Biochemist: The target is a DSBA-like thioredoxin domain-containing protein from Alicyclobacillaceae.

Target sequence: MSGLRYHFDYACPWCYIGAHTIRELAKEGVEIKYKVWKMPPNANPPEKPEGYREAAGVRLKELREETGIRVSSPVQSDTVPALIATKVAEQFGAAASYVEAVYRAHWAEKQDISDRDVLVQLAESVGLNGADFRQALESDAGRAAYETDLQQAADENLDTIPDYVNRADASKRLLIHHFDDMPTLEQLRELAR

Starting minibinder: GLKFKSEEEAEEFKHEVKEFLYFSEYGDPDDEEYNKLYKYYQKLYPQVKEYLKELRKKKRRRR

Structural biologist: All structures here are predictions, and binding effects are judged from those models rather than measured.

Biochemist: What happens when the binder takes F to Y at position 23, Y to H at 26 and Y to P at 38?

Structural biologist: The mutant is predicted to be severely damaging, with no reliable placement on the target. F23, in helix 1, originally nestles against the target's A11, C12, W37, M39 and I161, while loop residue Y26 makes only glancing contact. A hydroxyl may suit that nonpolar pocket poorly, and proline may distort helix 2, but neither is tested alone.

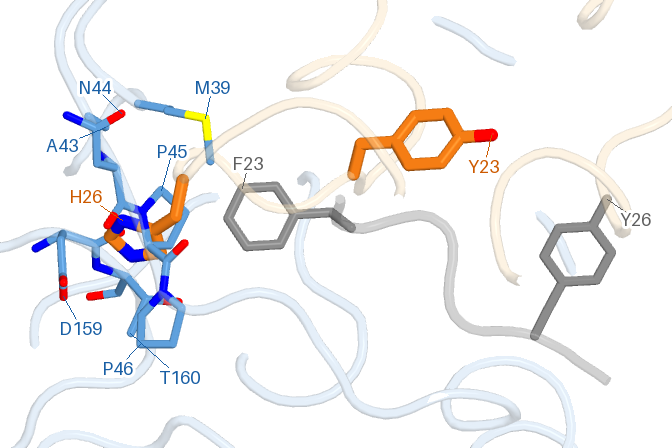
F23Y and Y26H overlaid on the earlier pose near target M39, P45 and T160, with old side chains gray, new ones orange and target residues blue. Dashes in these pictures mark polar contacts in a single prediction; only those that persist from model to model count as bonds in the text.

Biochemist: And K to R at position 18?

Structural biologist: That is predicted to be tolerated, though it brings no gain. Both long, basic side chains reach from helix 1 to hydrogen-bond with the backbone of target A43.

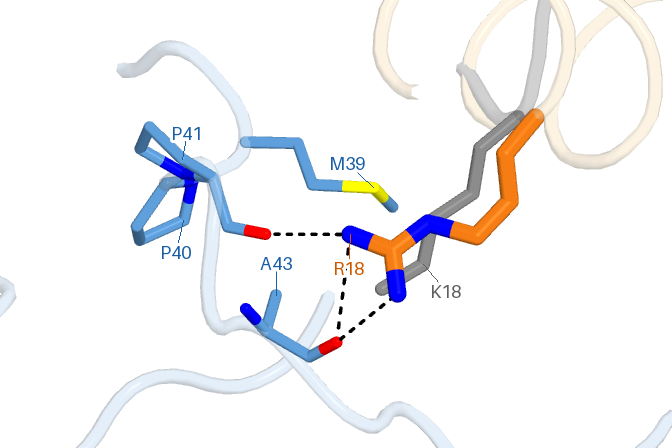
K18R beside target M39, P41 and A43.

Biochemist: How about P to D at 29, N to Y at 35 and Y to Q at 38?

Structural biologist: Together they are predicted to be harmless. The loop loses its contact with target K61, and position 35 its hydrogen bond to target R53, though Q38 still rests against that arginine. Binder K18 gains a bond to the target's P41 backbone, perhaps compensating.

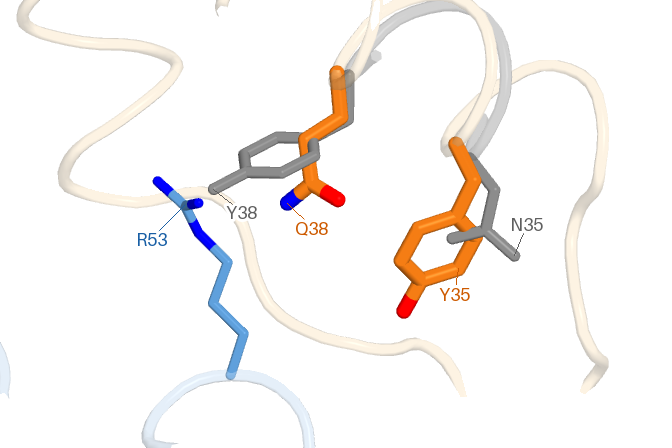
N35Y and Y38Q near target R53.

Biochemist: What of E to I at 19 with F to Q at 20?

Structural biologist: Predicted binding stays about level. In helix 1, isoleucine gives up the salt bridge to target K38 but still packs there and escapes the like charge of target D9, so the effects may cancel. Q20 only grazes target Q76, which phenylalanine lies against.

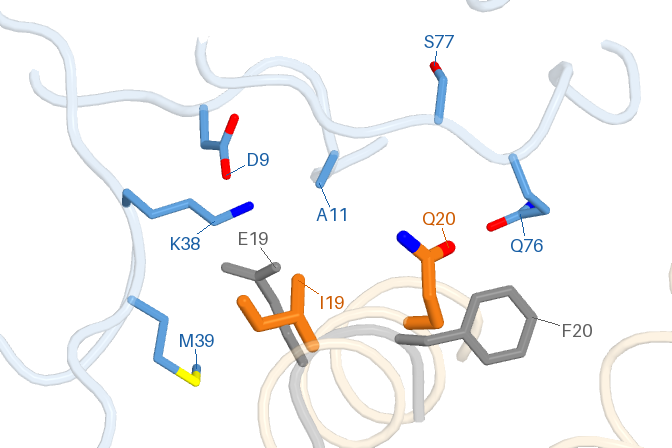
E19I and F20Q with target D9, K38, M39 and Q76.

Biochemist: And E to I at 25 with P to E at 29?

Structural biologist: This mutant is expected to be a stronger binder and becomes the incumbent. Loop position 25 trades the target's W14, K48 and Y52 for nonpolar P13, A56 and L60, and its backbone bonds to target R53. E29 forms a salt bridge with target K61. Either better burial or charge pairing could be responsible.

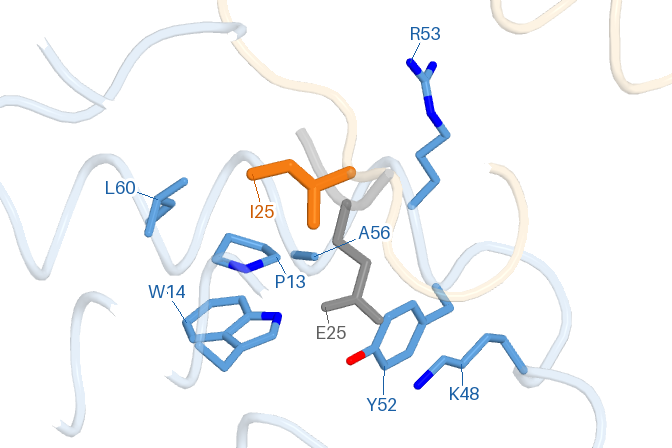
E25I among target P13, K48, Y52, A56 and L60.

Biochemist: What about E to L at 19 and Y to L at 38?

Structural biologist: The pair is predicted to be very harmful, leaving no trustworthy complex. The incumbent's E19 pairs with target K38, and its Y38 leans on target R53. Both positions accept other replacements in earlier mutants, so those contacts alone don't explain it.

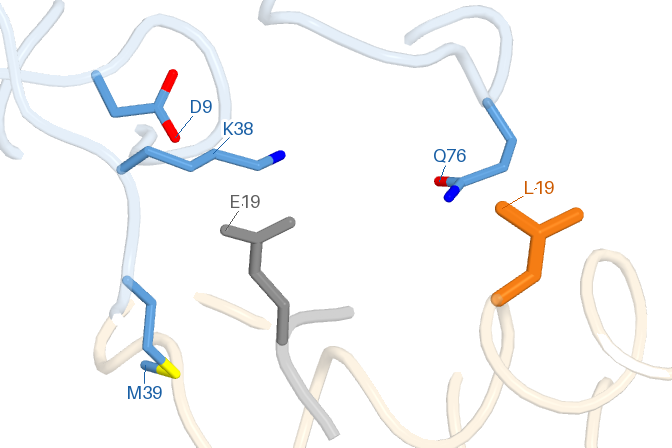
E19L overlaid on the earlier pose near target D9, K38 and M39.

Biochemist: And F to Y at 20?

Structural biologist: It is predicted to be tolerated. Either ring packs against target Q76. Binder D28 gains hydrogen bonding to target S73, while binder Y22 loses touch with target T160.

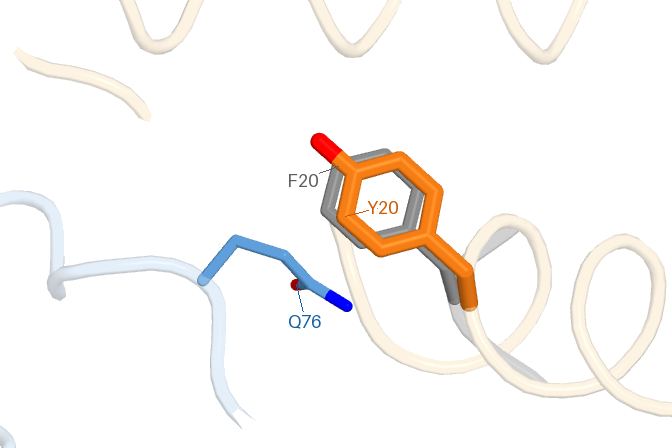
F20Y beside target Q76.

Biochemist: How do F to L at 23, I to D at 25 and Y to E at 40 fare?

Structural biologist: They are predicted to be harmless, so the incumbent stays. Leucine keeps most of the pocket contacts, missing target C12, which suggests aromaticity is optional. D25 leaves the nonpolar patch to lie against target R53. Position 40, in helix 2, has no lasting contact either way.

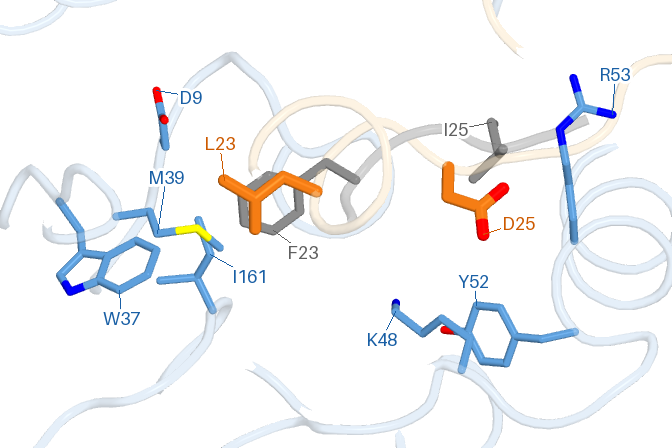
F23L and I25D with target W37, M39, R53 and I161.

Biochemist: And D to S at 31?

Structural biologist: Little change in binding is expected. This loop residue loses its hydrogen bond to target S73 and its salt bridge to target K110, so both look dispensable here.

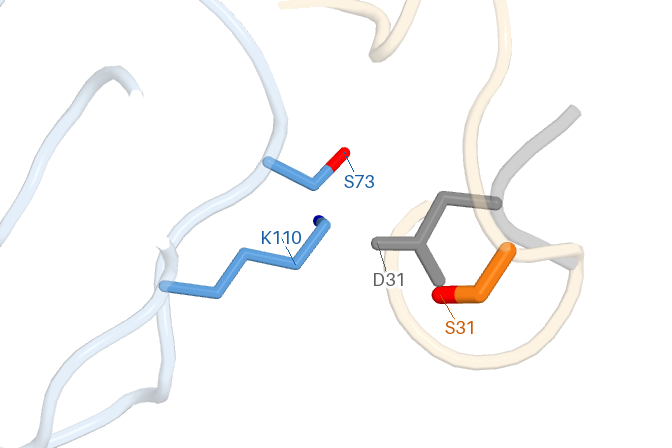
D31S near target S73 and K110.

Biochemist: What does G to P at 27 do?

Structural biologist: It is predicted to be advantageous and is carried forward. Neither residue holds a steady target contact in this comparison, but the backbones of binder L21 and S24 now bond to target R53, and binder I25 reaches target V71. Helix 1 sheds a little packing. Proline restricts backbone motion, so it may hold the loop in a useful shape.

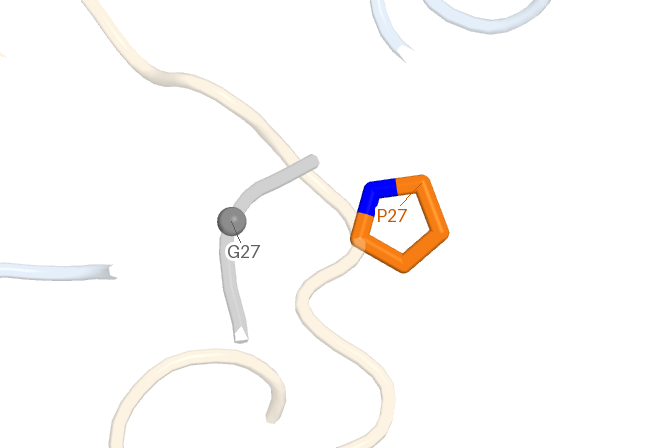
G27P, with the old binder overlaid on the new pose and no target residue close enough to draw.

Biochemist: And F to Y at 20 on this incumbent?

Structural biologist: Now the mutant is expected to be a weaker binder. The ring still meets target Q76, but binder K18 loses its bond to the target's P41 backbone, and binder I25 slips off target V71. Since the same change is tolerated before P27 arrives, its effect apparently depends on the neighboring loop.

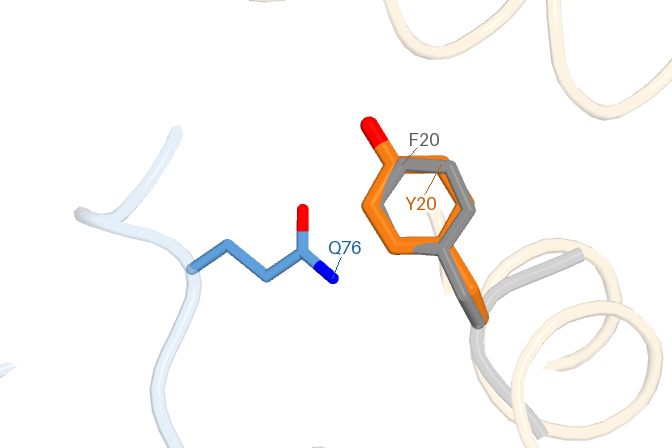
F20Y next to target Q76.

Biochemist: What about F to D at 23 with Y to W at 26?

Structural biologist: That is predicted to be highly damaging, and no dependable pose emerges. Aspartate would put a charge in the greasy pocket around target W37, M39 and I161, which is a plausible cause. Y26 only brushes target R53, but a bulkier tryptophan could also interfere.

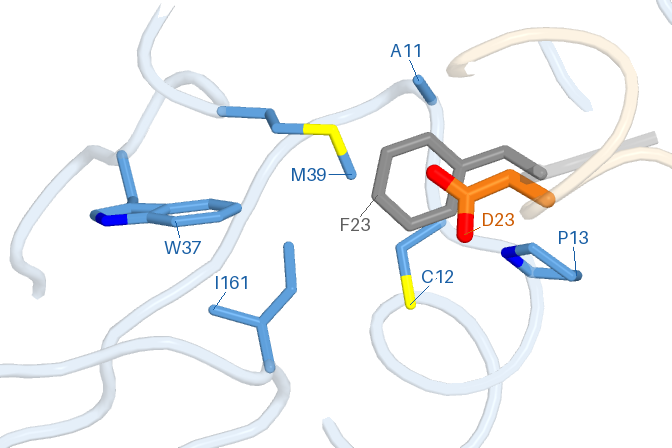
F23D with target A11, C12, W37, M39 and I161.

Biochemist: And S to N at 24, I to E at 25 and D to N at 31?

Structural biologist: The combination is predicted to be helpful and becomes the incumbent, with a shifted pose. N24 keeps the backbone bond to target R53 and adds a hydrogen bond to target Q76. E25 leaves the nonpolar patch for target Y52 and R53, and binder Y26 now occupies it. N31 retains the bond to target S73 without the salt bridge. Binder Y22 swaps its bond to target T160 for one to the I161 backbone. No single change can take the credit.

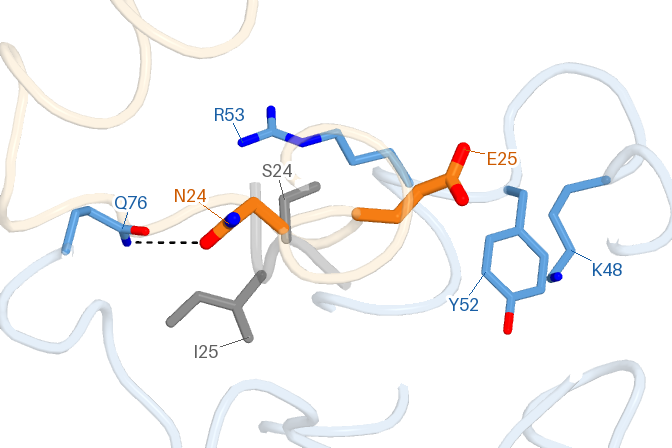
S24N and I25E near target Y52, R53 and Q76, with the old binder overlaid on the new pose.

Biochemist: How about E to I at 29?

Structural biologist: The change is predicted to be tolerated, without improving anything. The salt bridge to target K61 disappears, so it seems to add little in this pose.

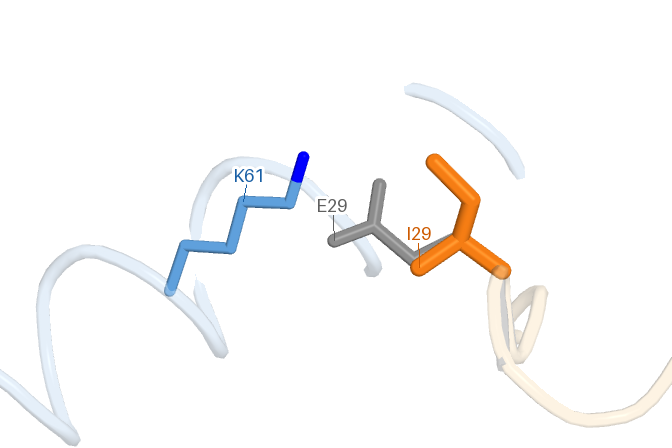
E29I near target K61.

Biochemist: And K to A at 18?

Structural biologist: Expect a much weaker binder. Lysine packs on target M39 and bonds to the backbone of target P41 and A43, whereas alanine only touches target P45. Binder Y22 also loses its bond to the target's I161 backbone. Given the arginine result, this position seems to need a long hydrogen-bond donor.

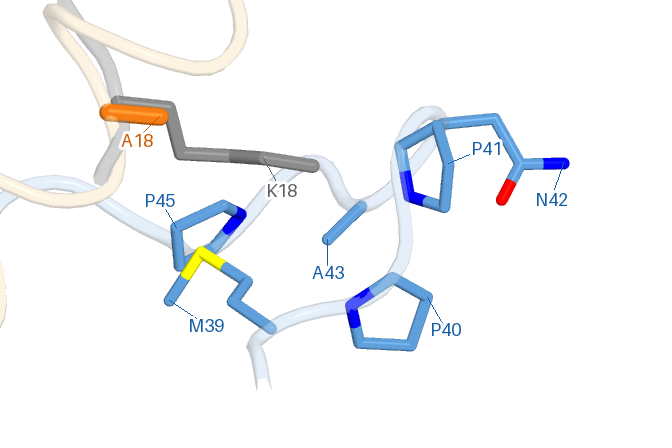
K18A with target M39, P41, A43 and P45.

Biochemist: Which design comes out best overall?

Structural biologist: The one carrying N24, P27, E29 and N31, with position 25 back to glutamate. It is predicted to bind far better than the start, with a confidently modelled interface.

Its sequence: GLKFKSEEEAEEFKHEVKEFLYFNEYPDEDNEEYNKLYKYYQKLYPQVKEYLKELRKKKRRRR

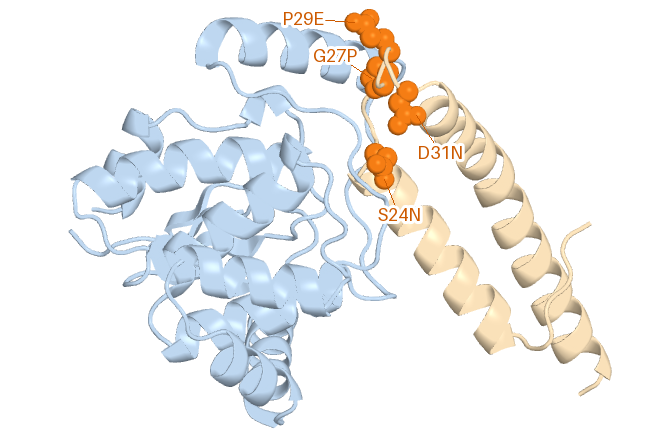
The whole final complex, with the target pale blue, the binder pale orange and side chains differing from the start as orange spheres.

Biochemist: So what does this target want from a binder?

Structural biologist: In helix 1, the predictions favor lysine or arginine at 18 to reach the target backbone around A43, and a nonpolar side chain at 23 against target A11 and I161. Binder H15 and Y22 also pack on target M39, though neither is varied.

In the loop, they favor proline at 27, backbone bonding to target R53, and something hydrophobic on the target's P13 and L60 patch, supplied by I25 or, after the shift, Y26. The salt bridges from positions 29 and 31 appear optional.

They argue against alanine at 18, and against tyrosine at 20 alongside P27. Polar groups at 23, replacements for Y26, proline in helix 2 and paired leucines at 19 and 38 also look risky, though that evidence comes only from combined changes.